Q: The target is an RNA polymerase sigma-70 factor of the ECF subfamily, from Sinomicrobium: MSLLSGFKKGDKKALEHIYLRYYKRVYLLSLHFTGSPPEAEDLVHDIFLRLYRGRDKLSDEVPLEAQLVRIAKFHILDTLKKKKNIYVTGFVSELQTFSDDEDSENGIIYRKKLLRAMEALPAKCKEIFTLYRLEGLTRGEIAAYKNISVKTVENQISKAIRIIRKEVESM

The starting design is a 66-residue minibinder: MTKAEILLNILRRYDEDGMSQDFDEFEKQWTPQERRYFDEVAERAIERGKKLLRKIDIAEGLPPSQ

Predicted complex (target, then binder):
Amino acid sequence: MSLLSGFKKGDKKALEHIYLRYYKRVYLLSLHFTGSPPEAEDLVHDIFLRLYRGRDKLSDEVPLEAQLVRIAKFHILDTLKKKKNIYVTGFVSELQTFSDDEDSENGIIYRKKLLRAMEALPAKCKEIFTLYRLEGLTRGEIAAYKNISVKTVENQISKAIRIIRKEVESM
Amino acid sequence: MTKAEILLNILRRYDEDGMSQDFDEFEKQWTPQERRYFDEVAERAIERGKKLLRKIDIAEGLPPSQ
Repeated sequence: MSLLSGFKKGDKKALEHIYLRYYKRVYLLSLHFTGSPPEAEDLVHDIFLRLYRGRDKLSDEVPLEAQLVRIAKFHILDTLKKKKNIYVTGFVSELQTFSDDEDSENGIIYRKKLLRAMEALPAKCKEIFTLYRLEGLTRGEIAAYKNISVKTVENQISKAIRIIRKEVESM
Repeated sequence: MTKAEILLNILRRYDEDGMSQDFDEFEKQWTPQERRYFDEVAERAIERGKKLLRKIDIAEGLPPSQ
């Protein structure tokens, strides 16, 4: 019996094996978005519980790791959204977390200009750009998540880049 | 090197070079300090995994409605 087949039947030894095999990747992904080891550890727990509860819906044709990473990304997005404006908070964390001990005032000023420029984006455009740039979703993943065409995703990303460049240059 | 510095180093590399790569290959590049950090995380993860299994047992161990 394959590990995935046993897992889908509710074999807890399979769940334990999957957990130990993939926890590092899920943890590092969660840490990337939260910047917080305690929050990342909580997210890992929740993500694997979601994987287990949704095990009947897992594809036999897609590698388990790829499906797990997708579940993780969406759960992290949902969690950050509930805590604060997740796209701004996650974006700020990625841009600002590594400046705690840095003296680069120009880098901080540029990051603040970028965040301000993003506020000029239309809501749909901002959401798609945040998913693409901050959350690391592919264009295809964004299209599936938002239930829109890949062409629409590409157009929104291109629009976002044009607006951001214009706004940053006018500052 | 502090735990915060270890995390910053691995996150920077993860974001720049390894996010879309084979995670096993990325993990092979870890320094001994990075490995020790994740060994500590693994100890906590094992304990949380045991709690996860207990939560599943409770949810699935409930008898059918009688």

Where do they meet?

A: The site is mostly helical. Binder helix 1 lies against target Leu28, Leu31 and His32, helix 2 sits by target Lys24, and helix 3 runs past target Tyr27, Glu41, His45 and Leu49. Both the structures and the effects on binding are computed estimates, untested by experiment.

Q: With the starting design as the reference, what does Leu8Ile do?

A: Binder Leu8, in helix 1, has no stable target contact. The substitution is predicted to be neutral. Isoleucine also finds no lasting partner, which may explain the tolerance.

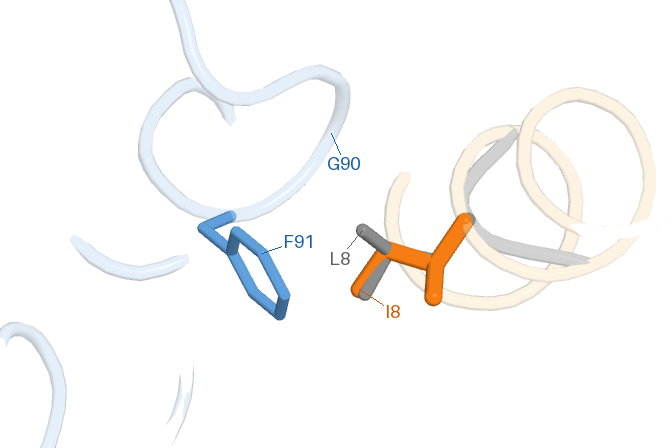
Leu8Ile is shown with the old side chain gray, the new one orange, and target Gly90 and Phe91 blue. Only one of the repeated predictions is pictured each time, with dashes for its possible hydrogen bonds; a bond that most other predictions lack is treated as absent in the text.

Q: And Leu52Val, in helix 3?

A: The leucine rests against target Tyr19, His45 and Leu49. Predicted binding is essentially unchanged, so the reference stays. The binder shifts and valine keeps only His45, but a smaller nonpolar group apparently suffices.

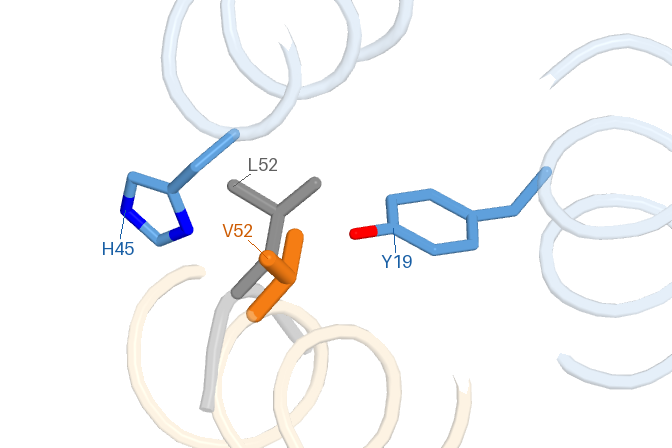
Leu52Val appears with target Tyr19 and His45.

Q: What about Phe26Glu?

A: This helix 2 ring contacts target Leu28. The substitution is predicted to weaken binding. The variant cannot be placed reliably, so a cost for putting charge beside leucine is only a guess.

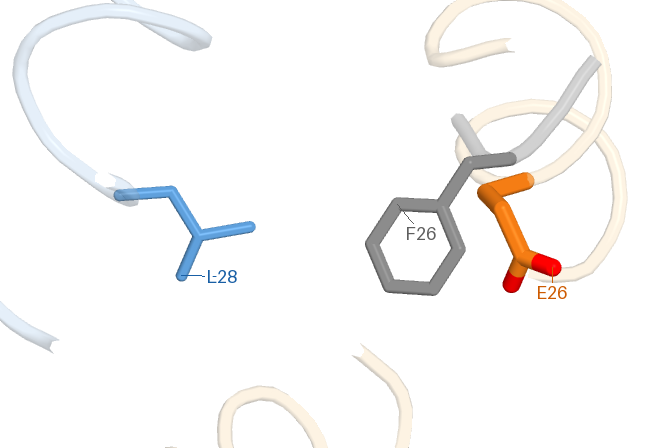
Phe26Glu is drawn beside target Leu28.

Q: How does Leu11Ala fare?

A: Binder Leu11, in helix 1, lies against target Leu31 and His32. Predicted binding is greatly improved, and this becomes the reference. Alanine keeps both contacts as the binder repositions. Binder Leu8 now reaches target Leu31 and Gly35, and binder Ile10 meets target Leu28, though some other contacts go. The smaller side chain probably lets the helix settle more snugly.

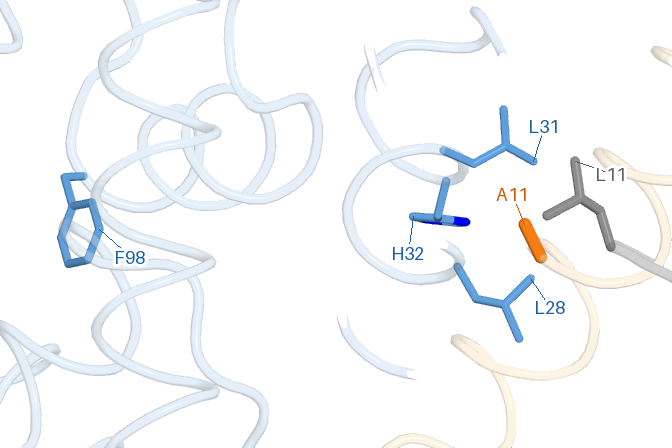
Leu11Ala is shown among target Leu28, Leu31, His32 and Phe98.

Q: What if Glu27Arg and Arg44Met come together?

A: Binder Glu27 forms a salt bridge with target Lys24, and binder Arg44 another with target Glu41. The predicted effect is strongly negative. In a shifted pose, the new arginine faces the positive lysine, while methionine has no stable contact. Losing the charge pairs probably hurts, though their shares cannot be separated.

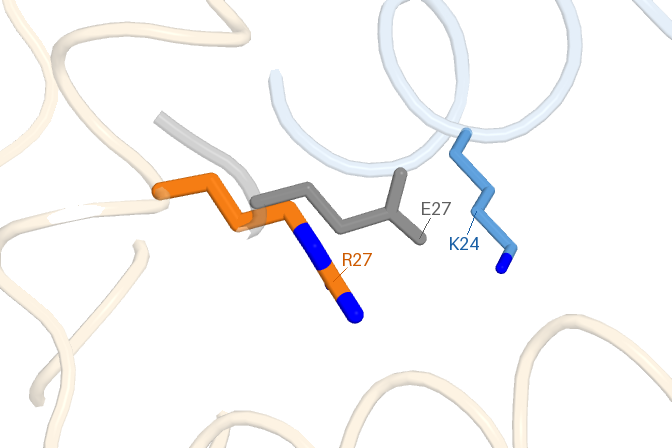
Glu27Arg appears beside target Lys24.

Q: What does Arg48Leu do?

A: This helix 3 arginine pairs with target Asp42 and leans on target His45. The variant is a much poorer predicted binder. Leucine only grazes target Tyr19, Glu41 and His45, which seems to leave the lost salt bridge uncompensated.

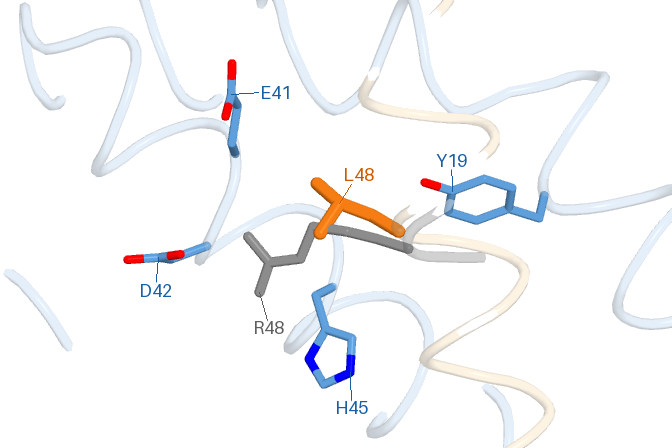
Arg48Leu is drawn with target Tyr19, Glu41, Asp42 and His45.

Q: And Leu52Ser?

A: In the reference, the leucine touches target His45 and Leu49. Serine is predicted to be highly deleterious. It hydrogen-bonds to the histidine but loses the target leucine. Since valine is tolerated in the starting design, nonpolar character may matter more than reach.

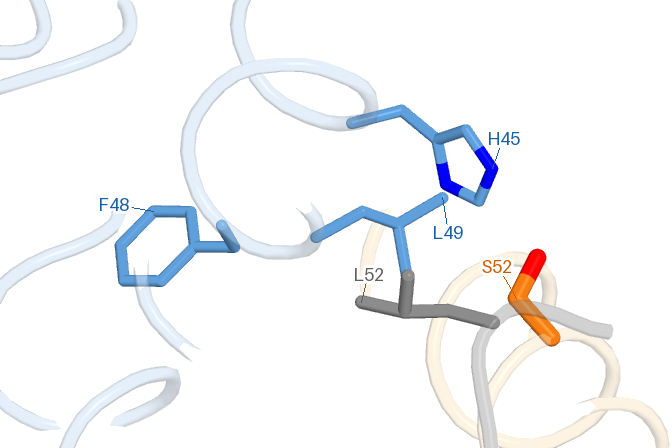
Leu52Ser is shown with target His45, Phe48 and Leu49.

Q: What happens with Leu7Arg?

A: Binder Leu7, in helix 1, sits against target Pro37. Predicted binding is sharply reduced. No trustworthy arrangement of the complex emerges, so contacts cannot explain the result.

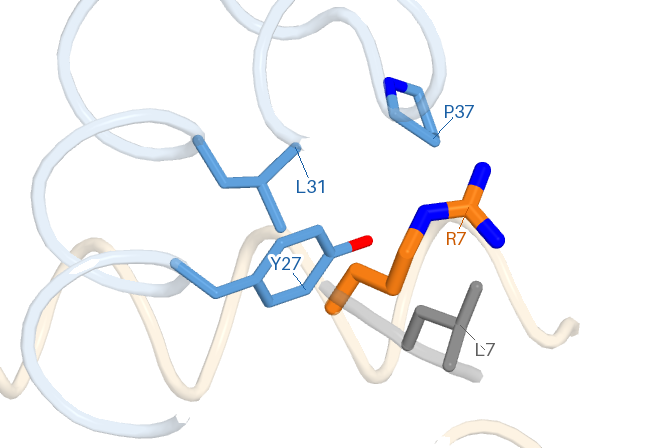
Leu7Arg appears with target Tyr27, Leu31 and Pro37.

Q: How about Leu8Pro with Phe38Tyr?

A: Binder Leu8 covers target Leu31 and Gly35, while binder Phe38, in helix 3, meets target Lys24, Tyr27 and Leu28. This step is predicted to weaken binding greatly. The binder moves, proline hardly reaches Leu31, and tyrosine loses Leu28. Proline may disturb helix 1, or the added hydroxyl may fit poorly, but neither effect is isolated.

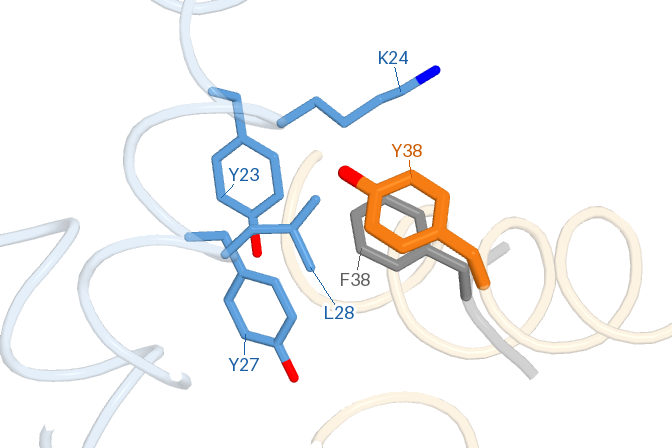
Phe38Tyr is drawn among target Tyr23, Lys24, Tyr27 and Leu28.

Q: What does Arg44Lys do?

A: The arginine makes the salt bridge to target Glu41. The predicted effect is large and negative. Lysine keeps the charge but scarcely contacts the glutamate. Methionine also loses this bridge, suggesting a need for arginine's longer reach and broad guanidinium group.

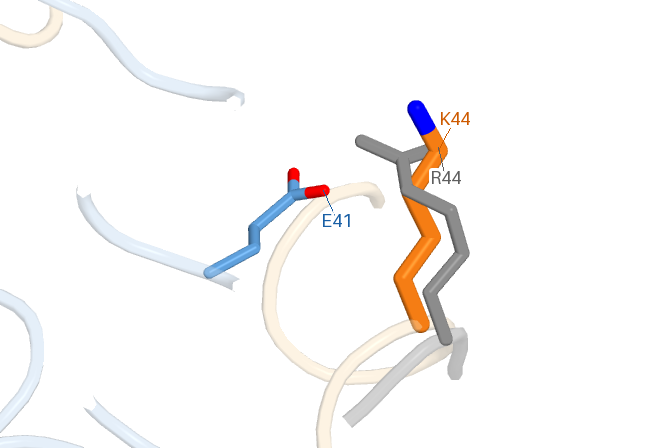
Arg44Lys is shown beside target Glu41.

Q: And Ile10Gly?

A: The isoleucine rests on target Leu28. Glycine gives a far poorer predicted binder. The pose changes and that contact nearly vanishes. Lost hydrophobic packing and a more flexible helix 1 could both contribute.

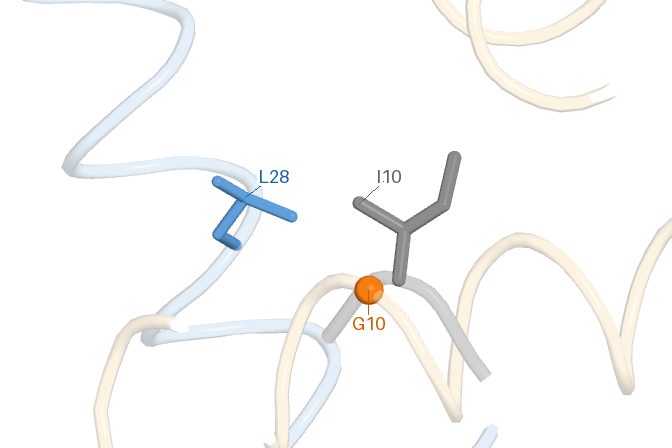
Ile10Gly appears with target Leu28.

Q: What about Arg12Asn together with Phe38Met?

A: Binder Arg12 only brushes target His32, and binder Phe38 contacts target Lys24, Tyr27 and Leu28. The pair is predicted to be deleterious. Asparagine hydrogen-bonds to the histidine and methionine keeps the ring's partners, so their contacts do not explain it. Elsewhere, binder Tyr14 loses target Leu28, but neither substitution can be singled out.

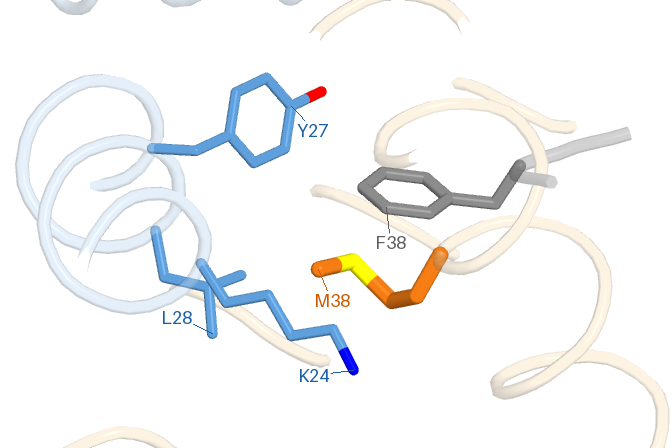
Phe38Met is drawn with target Lys24, Tyr27 and Leu28.

Q: What comes of combining Asp15Val and Arg48Leu?

A: Binder Asp15, in helix 1, has no lasting contact, while binder Arg48 engages target Asp42 and His45. This step is predicted to strengthen binding, and both substitutions join Ala11 in the reference. Valine settles against target His32, while leucine only skims target Tyr19 and His45. Because Arg48Leu alone is strongly unfavorable, the comparison credits valine in this pairing, probably through added nonpolar packing.

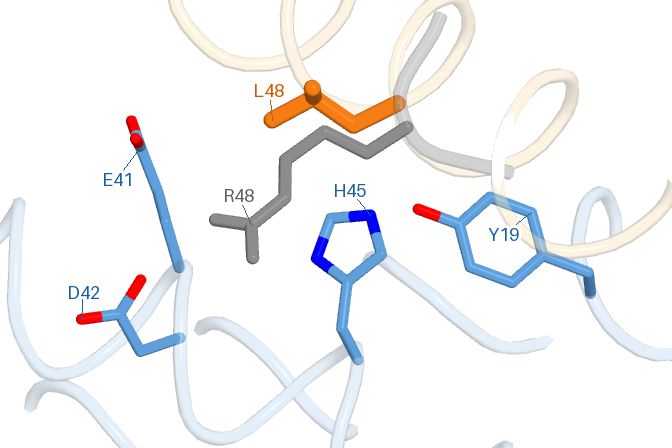
Arg48Leu is shown among target Tyr19, Glu41, Asp42 and His45.

Q: And Leu8Lys with Val41Ile?

A: Binder Leu8 touches target Leu31 and Gly35, and binder Val41, in helix 3, touches target Tyr27. Predicted binding is reduced. Both replacements keep those partners, so the contacts leave the cause unclear. Charge near a nonpolar patch or extra bulk could be responsible.

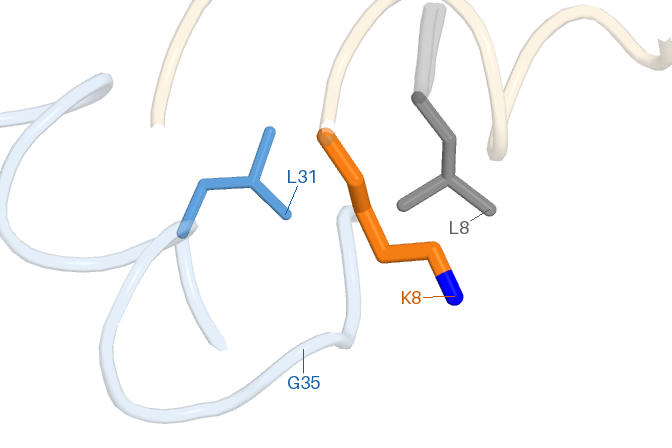
Leu8Lys appears beside target Leu31 and Gly35.

Q: What does Phe38Met do by itself?

A: The ring still lies against target Lys24, Tyr27 and Leu28. The substitution is predicted to be beneficial and enters the reference. Methionine keeps Lys24 and Leu28, while binder Val41, Leu52 and Ile56 gain target Tyr23, Tyr19 and Lys12, respectively. A flexible side chain may let helix 3 seat better. The earlier paired result could reflect either Arg12Asn or the different background.

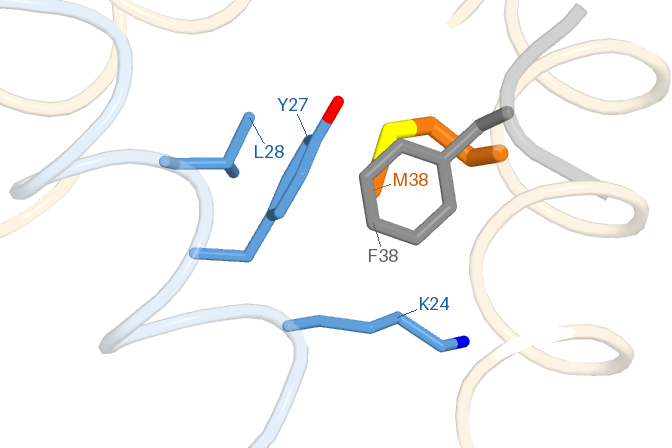
Phe38Met is shown with target Lys24, Tyr27 and Leu28.

Q: How does Leu52Lys fare?

A: The leucine now contacts target Tyr19, His45 and Leu49. The predicted effect is negative. The binder shifts and lysine retains only His45. Valine gives up the same partners without a penalty earlier, so charge on this largely nonpolar patch is the likelier cause.

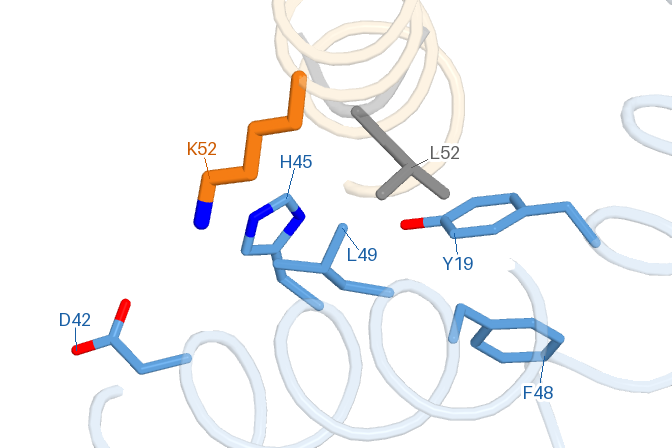
Leu52Lys is drawn with target Tyr19, Asp42, His45, Phe48 and Leu49.

Q: Which design is best overall?

A: The one carrying Leu11Ala, Asp15Val, Phe38Met and Arg48Leu is a far better predicted binder than the start, with a confidently modeled interface. Its sequence is: MTKAEILLNIARRYVEDGMSQDFDEFEKQWTPQERRYMDEVAERAIELGKKLLRKIDIAEGLPPSQ

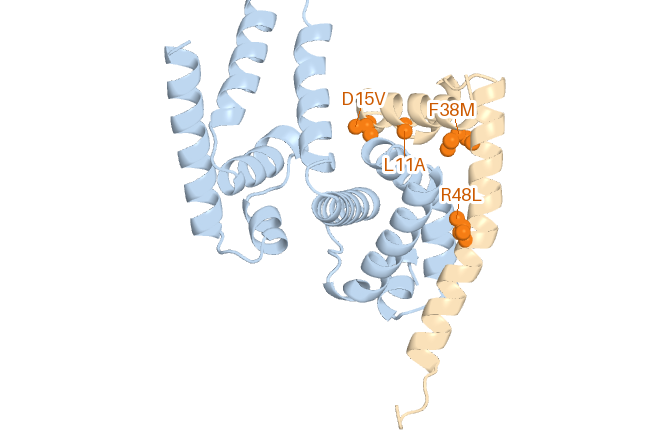
The whole complex shows the target in pale blue and the binder in pale orange, with side chains that differ from the start as orange spheres.

Q: What does this target want from a binder?

A: The predictions favor a nonpolar face on helix 1 against target Leu28, Leu29, Leu31 and His32, with small Ala11 surrounded by binder Leu8, Ile10, Tyr14 and Val15. On helix 3, they favor flexible methionine at 38, at least in this background, and an aliphatic residue at 52. They also favor keeping binder Glu27 paired with target Lys24, and binder Arg44 with target Glu41.

They disfavor arginine at binder position 7, glycine at 10, glutamate at 26, lysine at 44, and serine or lysine at 52. Proline and lysine at 8 are suspect, though seen only alongside other substitutions. Leucine at 48 is unfavorable alone, and the predictions support it only together with Val15.